Side-chain replacements in a nanobody against a Streptococcus anginosus leucine-rich repeat protein

The target was a leucine-rich repeat domain-containing protein from Streptococcus anginosus, possibly just one domain of it. The site consisted of a strand, nearby loops and a short helical stretch.

Target sequence: MSGNRLTSLAGIEAAKNLTSFTAAQNQIQSLNISGTQSSLKELSLSGNALKNLEGVNQFKTLENLDVSKNKITSVAISTPNNIITYIDLSHNFIPKSELELNENRIPKALA

Starting nanobody sequence: QVQLVESGGGLVQAGGSLRLSCAASGFTFRIYSMHWYRQAPGKEREWVAAIIIKSGSTHYADSVKGRFTISRDNAKNTVYLQMNSLKPEDTAVYYCNVQADKSEGVLRFYWGQGTQVTVSA

Modelled complex:
Amino acid sequence: MSGNRLTSLAGIEAAKNLTSFTAAQNQIQSLNISGTQSSLKELSLSGNALKNLEGVNQFKTLENLDVSKNKITSVAISTPNNIITYIDLSHNFIPKSELELNENRIPKALA
Amino acid sequence: QVQLVESGGGLVQAGGSLRLSCAASGFTFRIYSMHWYRQAPGKEREWVAAIIIKSGSTHYADSVKGRFTISRDNAKNTVYLQMNSLKPEDTAVYYCNVQADKSEGVLRFYWGQGTQVTVSA
Repeated sequence: MSGNRLTSLAGIEAAKNLTSFTAAQNQIQSLNISGTQSSLKELSLSGNALKNLEGVNQFKTLENLDVSKNKITSVAISTPNNIITYIDLSHNFIPKSELELNENRIPKALA
Repeated sequence: QVQLVESGGGLVQAGGSLRLSCAASGFTFRIYSMHWYRQAPGKEREWVAAIIIKSGSTHYADSVKGRFTISRDNAKNTVYLQMNSLKPEDTAVYYCNVQADKSEGVLRFYWGQGTQVTVSA
């Protein structure tokens, strides 16, 4: 389903052996899916239309997330109960104060 | 090369205390915060406590407030978790976690290997 017209990640939860998925330069607006995804370690969505990271904790095995060049304005993600080690948020619209974590936020899970 | 080494775990009876340590080394970039997480068998990893490096402010999960204290040694890159009034439900592997910004817009989460805490009835 990698193409330049995808608007969602619907159906990815059924890909039980998929460890890496790239859908760069599509029109994906949300990380929300129906249920959970339990195999992906890498998800690359550079150049999409995400506005936030809601739904990220539905990806239970995710380690690396590239959401560069999206429309994200907030990183209010819940403290993960997954094993994320890396999030690329470059080229979004996040205020500098939110990125600095200077008394601001401890990321928390969105249940 | 970043390394996080936890220590101080062990077996303790309910009502007892343990102090965990996490020694951090190899950071060539800004550290925002240091955290403790835990994972009991068959459960998802859960956040326990955090200390914000710049301000020194501390934060706790509701399940441990009043019993656990996170602190940091200013002269060392070492964070501690003092665990008092331990309960069997505190049994878990405890992980040190460091949150850092390596480059503009990239968030990195570094994990230690964990230390086992077992609280017997």

All structures and binding effects here were predicted by computer, and none was measured at the bench. Numbering runs sequentially along each chain and follows no antibody scheme.

In the starting model, binder residues 105 to 109 of CDR3 lay alongside target residues 84 to 90, joined by backbone hydrogen bonds. CDR1, CDR2 and the framework added contacts around them. Each mutant was made from, and compared with, the parent sequence, meaning the best design up to that point.

Introducing Y32F into CDR1 decreased the binder's predicted affinity. Y32 had rested against target L101, and with phenylalanine the nanobody could not be placed reliably. Only a hydroxyl had been removed, and the contacts did not show why that mattered.

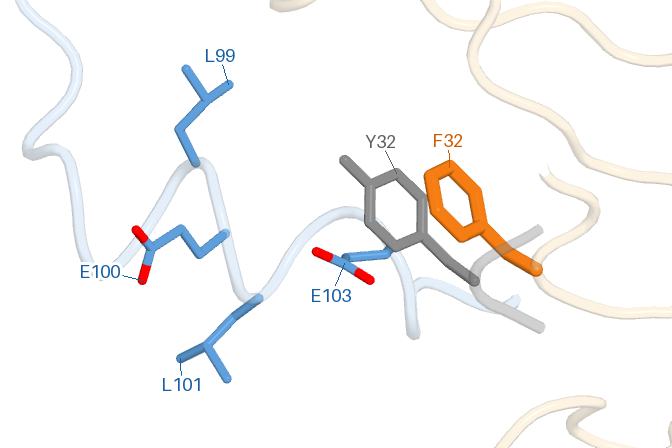
Y32F near target L99, E100, L101 and E103, with the old side chain gray, the new one orange and target residues blue. These views use one predicted model apiece and draw its polar contacts as dashes; only those that persist from model to model count as bonds in the text.

Predicted affinity for the Y32L mutant stayed about the same, so the parent sequence was kept. Leucine lost the contact with target L101, the pose shifted, and binder W47, I52 and H59 came away from target I106. Leucine also lacks a hydroxyl, so losing that group could not by itself explain the phenylalanine result.

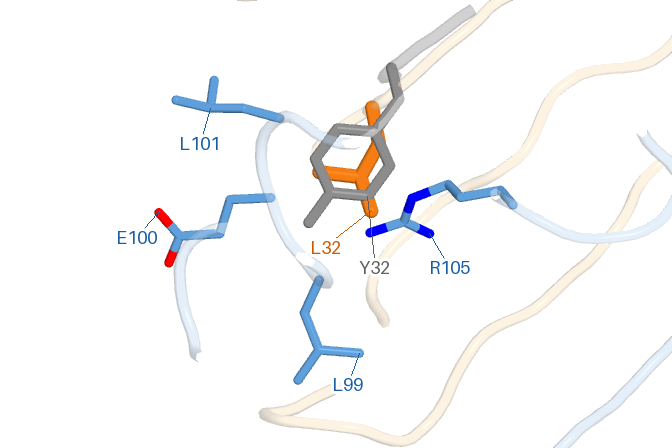
Y32L with target L99, E100, L101 and R105.

The mutant carrying R30N and V106W was predicted to underperform the parent sequence. R30 in CDR1 had only grazed target E100, while V106 in CDR3 had sat against target Y86 and D88. No dependable complex emerged. Bulk beside the strand was a plausible cause, but this pair could not separate the two effects.

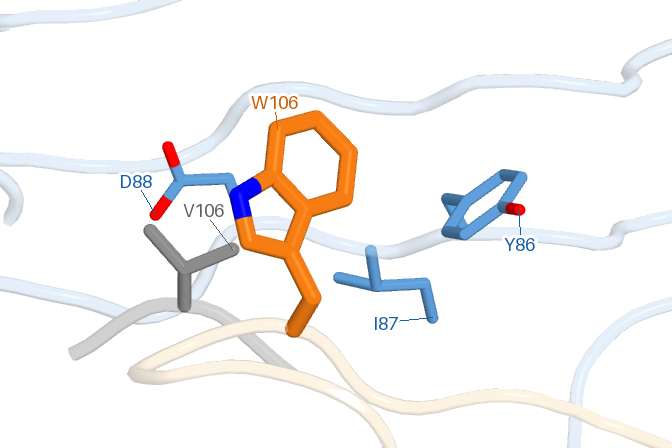
V106W with target Y86, I87 and D88.

Introducing V106Y and L107T together sharply decreased predicted affinity. L107 had formed a backbone hydrogen bond with target I87 and leaned on target L89, and the mutant had no convincing binding mode. A shorter, more polar side chain at 107, a larger one at 106, or both may have disturbed the pairing.

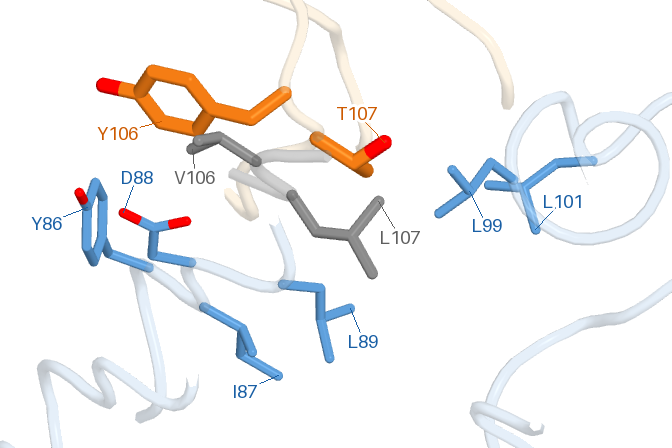
V106Y and L107T laid onto the parent's pose, with target Y86, I87, D88 and L89.

Predicted affinity for V106W alone went down. Valine's fit against target Y86 and D88 gave way to an uncertain placement, so this replacement was harmful even without R30N. Valine is compact and favors extended backbones, and an indole may have been too large here.

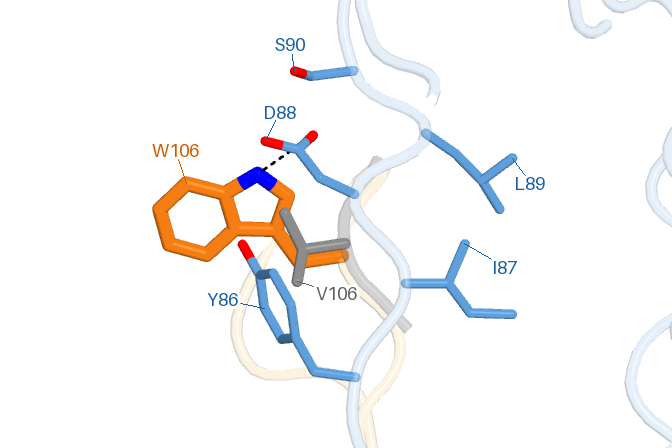
V106W beside target residues Y86 through S90.

With V106I and F109G, the mutant fell far below the parent sequence in the predictions. F109 had covered target I84, T85 and I87 while hydrogen bonding to the T85 backbone, and no reliable pose remained. Glycine removes the ring and loosens the chain, which made it the likelier culprit, although isoleucine was not tested alone.

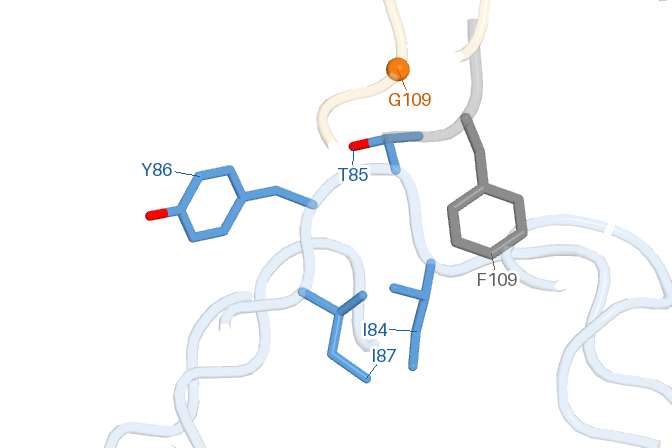
F109G with target I84, T85, Y86 and I87.

Introducing S55N into CDR2 left predicted affinity essentially unchanged, and it was not kept. Serine had only brushed target E103, and asparagine found no lasting partner, as might be expected at the rim of an interface.

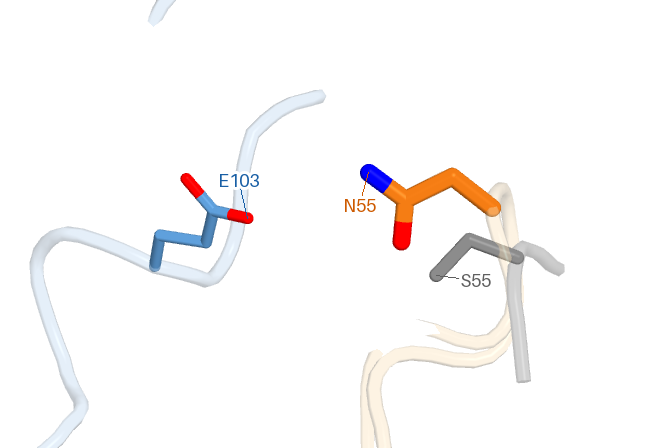
S55N with target E103.

Computed affinity for R30Y also stayed about level, and the parent sequence stood. Arginine's marginal contact with target E100 disappeared and tyrosine made no stable one, suggesting that the positive charge had contributed little.

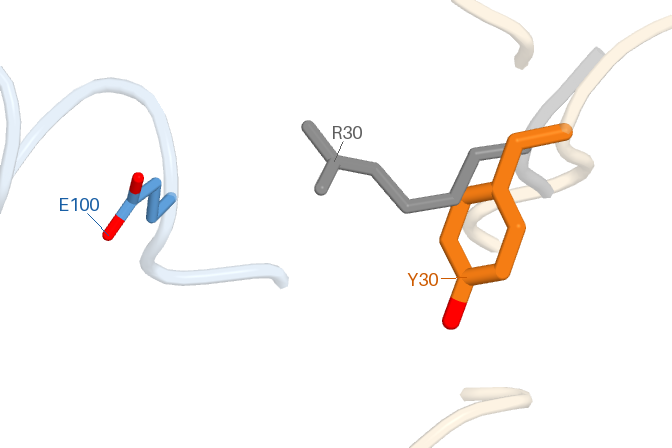
R30Y with target E100.

The L107N mutant was predicted to underperform the parent sequence by a wide margin. Leucine had paired with target I87 and touched target L89, whereas the asparagine version could not be placed with confidence. The two side chains are similar in size, so the result pointed to a need for nonpolar surface here.

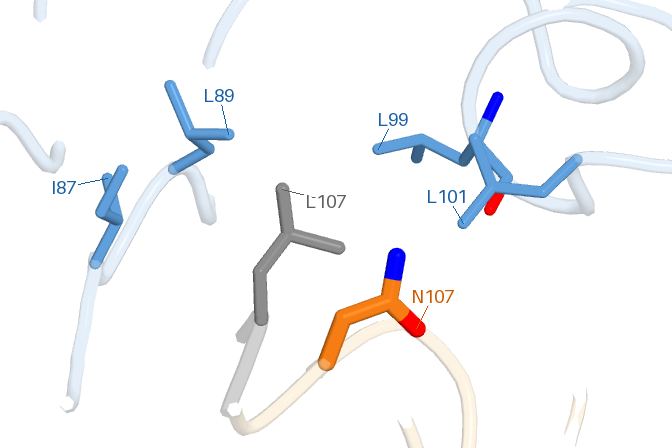
L107N laid onto the parent's pose, with target I87, L89, L99 and L101.

Introducing G105Q and F109Q greatly decreased predicted affinity. G105 had hydrogen bonded to the backbone of target L89 and S90, and F109 had lain over target I84, T85 and I87. The mutant had no trustworthy pose. A polar amide probably suited those isoleucines poorly, but neither replacement could be blamed individually.

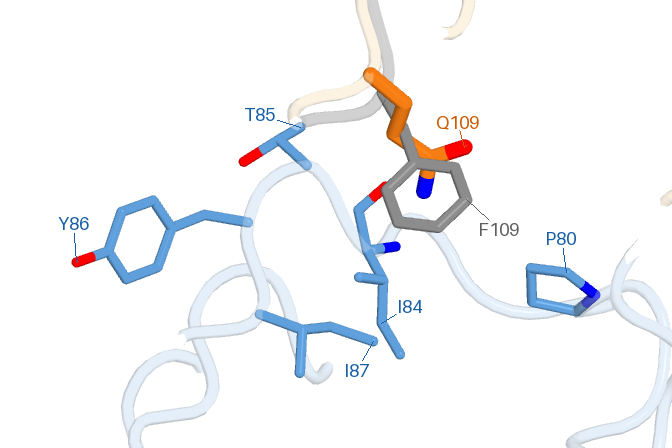
F109Q laid onto the parent's pose, with target P80, I84, T85, Y86 and I87.

Predicted affinity for the G105E and L107W mutant went up, and it became the parent sequence. E105 kept glycine's backbone bonds to target L89 and S90 and added packing against target S90 and L99. W107 kept the backbone bond to target I87 and, where leucine had packed only against L89, spread across target V75, I87, L89 and R105.

Elsewhere, binder R45 met target I83 and binder Q99 met target R105, although binder E104 came close to the like charge of target E100. Burying more surface around an intact backbone pairing probably explained the gain, which belonged to the two replacements as a pair.

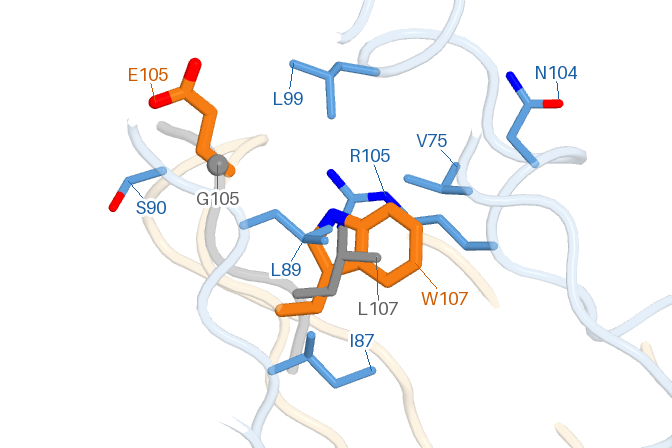
G105E and L107W with target V75, I87, L89, S90, L99 and R105.

In the predictions, I52Q roughly matched the new parent sequence and was not carried forward. I52 in CDR2 had packed against target N102 and I106. Glutamine only skimmed target N102 and E103, and binder H59 also lost touch with target I106, so this patch seemed to contribute little.

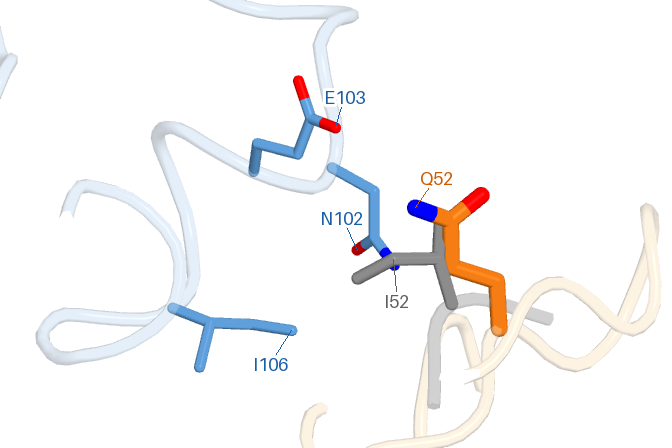
I52Q with target N102, E103 and I106.

Introducing D101R into CDR3 increased predicted affinity, and it joined the parent sequence. Aspartate had formed a salt bridge with target R105, while arginine instead hydrogen bonded to the backbone of target L99. The pose shifted, bringing binder I52, E105 and W107 against target L101, L89 and L99, respectively. Binder Y32 left target R105, and binder E44 lost its salt bridge to target K60.

Arginine is long and can donate hydrogen bonds to a backbone carbonyl, which an aspartate side chain cannot. That bond and the new packing may have outweighed the salt bridges, which often contribute little when exposed to water.

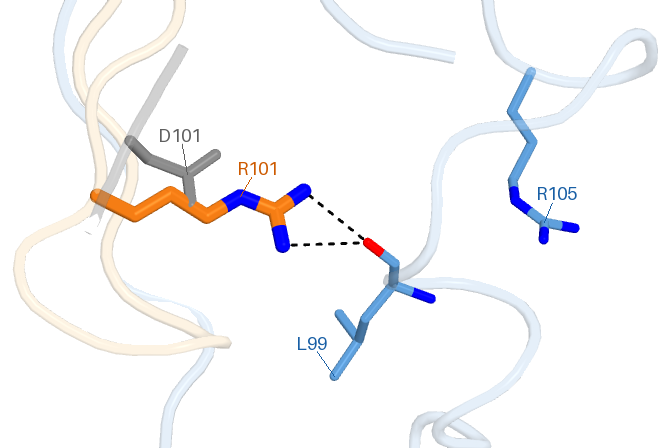
D101R with target L99 and R105.

Predicted affinity for V106Y went down steeply. Tyrosine still lay against target Y86 and D88, but the pose moved. Binder E44 even regained its salt bridge with target K60, and binder F109 picked up target I84 and I87. These contacts did not explain the loss, though it agreed with V106W in suggesting that large rings were unwelcome at 106.

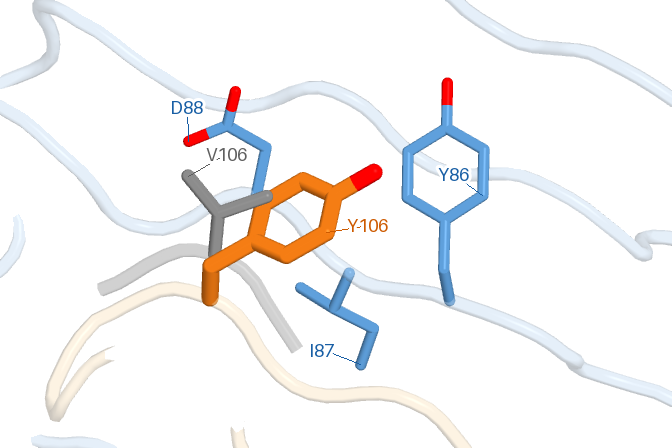
V106Y with target Y86, I87 and D88.

The F109W mutant was predicted to outperform the parent sequence and took its place. By this stage F109 had been touching target T85 and A109. Tryptophan preserved the backbone bond to target T85 and covered target I84, T85 and I87. Its larger ring presumably reached the hydrophobic isoleucines better in this pose.

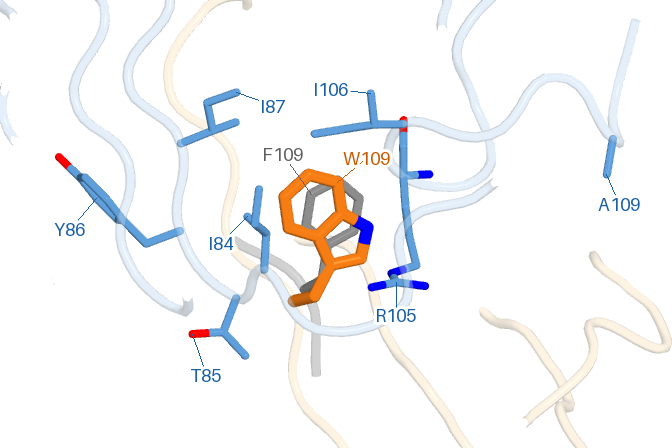
F109W with target I84, T85, I87 and A109 among the surrounding residues.

Introducing Y32P and N97S greatly decreased modelled affinity. Y32 had been only loosely near target L99 and E100, and N97 in CDR3 had no persistent target contact. Neither new residue made one, yet the pose shifted. The contacts offered little explanation, so an effect on the nanobody's own loop shapes was possible, from either replacement.

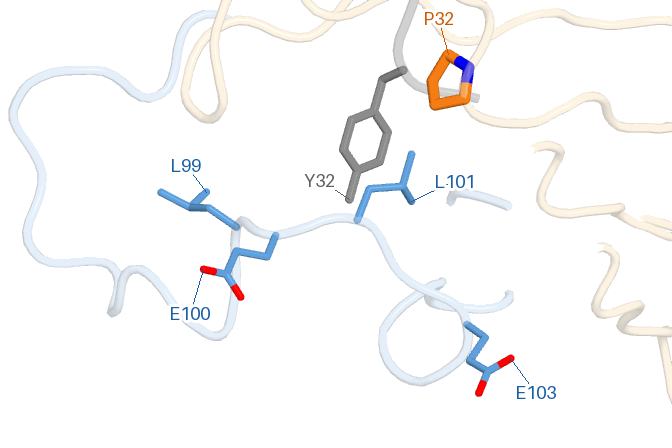
Y32P with target L99, E100, L101 and E103.

Predicted affinity for the V106I and W109E mutant dropped heavily, and no credible complex remained. V106 had touched target Y86 and D88, and W109 had covered target I84, T85 and I87. Putting a carboxylate on that largely nonpolar patch was probably costly, though the isoleucine's share again remained unknown.

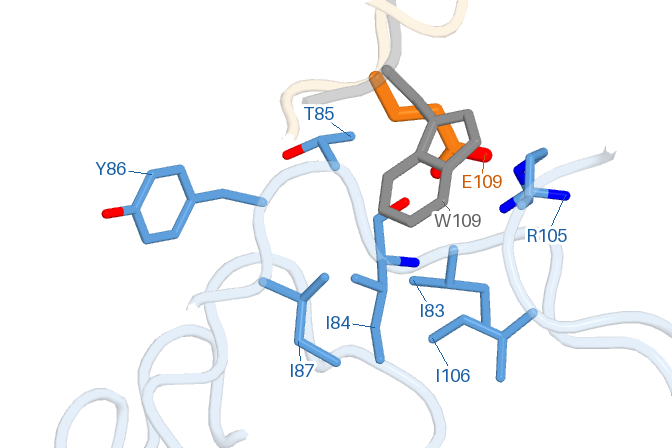
W109E laid onto the parent's pose, with target I83 through I87, R105 and I106.

With I52V and W107Y, the mutant was predicted to fall well short of the parent sequence. I52 had no consistent target contact by then, whereas W107 had spanned target V75, I87, L89 and L99. The mutant could not be positioned reliably. Tyrosine's smaller, more polar ring may have filled that surface poorly, but I52V could not be excluded as a cause.

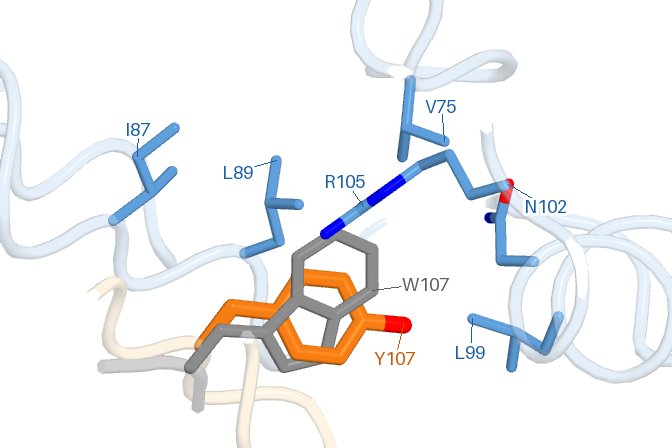
W107Y with target V75, I87, L89 and L99.

The best design overall carried D101R, G105E, L107W and F109W. It was predicted to bind far better than the starting nanobody, and its interface was modelled with confidence.

Final sequence: QVQLVESGGGLVQAGGSLRLSCAASGFTFRIYSMHWYRQAPGKEREWVAAIIIKSGSTHYADSVKGRFTISRDNAKNTVYLQMNSLKPEDTAVYYCNVQARKSEEVWRWYWGQGTQVTVSA

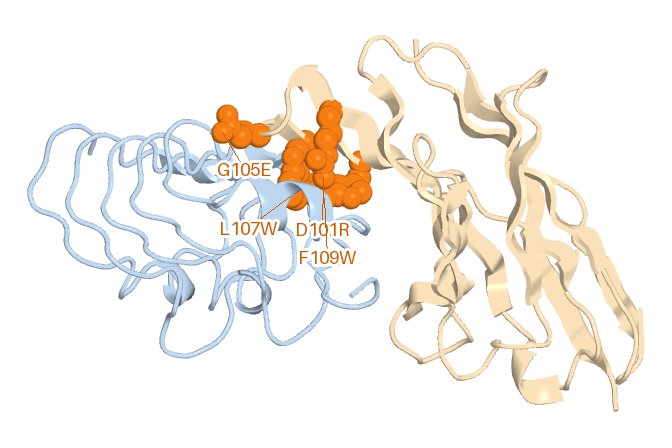
The final complex, with the target pale blue, the binder pale orange and side chains that differ from the start as orange spheres.

For this target, the predictions favored a CDR3 paired with the exposed strand, with binder positions 105, 107 and 109 hydrogen bonded to the backbones of target L89, I87 and T85. They favored large hydrophobic side chains on top of that pairing: tryptophan at 109 over target I84 and I87, and tryptophan at 107 over target V75, I87, L89 and L99. The latter came together with glutamate at 105, which lay against target L89, S90 and L99. Between the tryptophans, a compact valine at 106 suited target Y86 and D88. Arginine was preferred to aspartate at 101, where it reached the target L99 backbone. Binder R108 and R45 contacted target Y86 and N82, respectively, but were never varied.

The predictions argued against large aromatics at binder position 106 and small polar residues at 107. Tyrosine at 107, proline at 32 with serine at 97, and glycine, glutamine or glutamate at 109 also looked best avoided, although that evidence came only from double replacements. The single replacements at peripheral positions 30, 52 and 55 made little predicted difference, and every replacement that was kept lay in CDR3.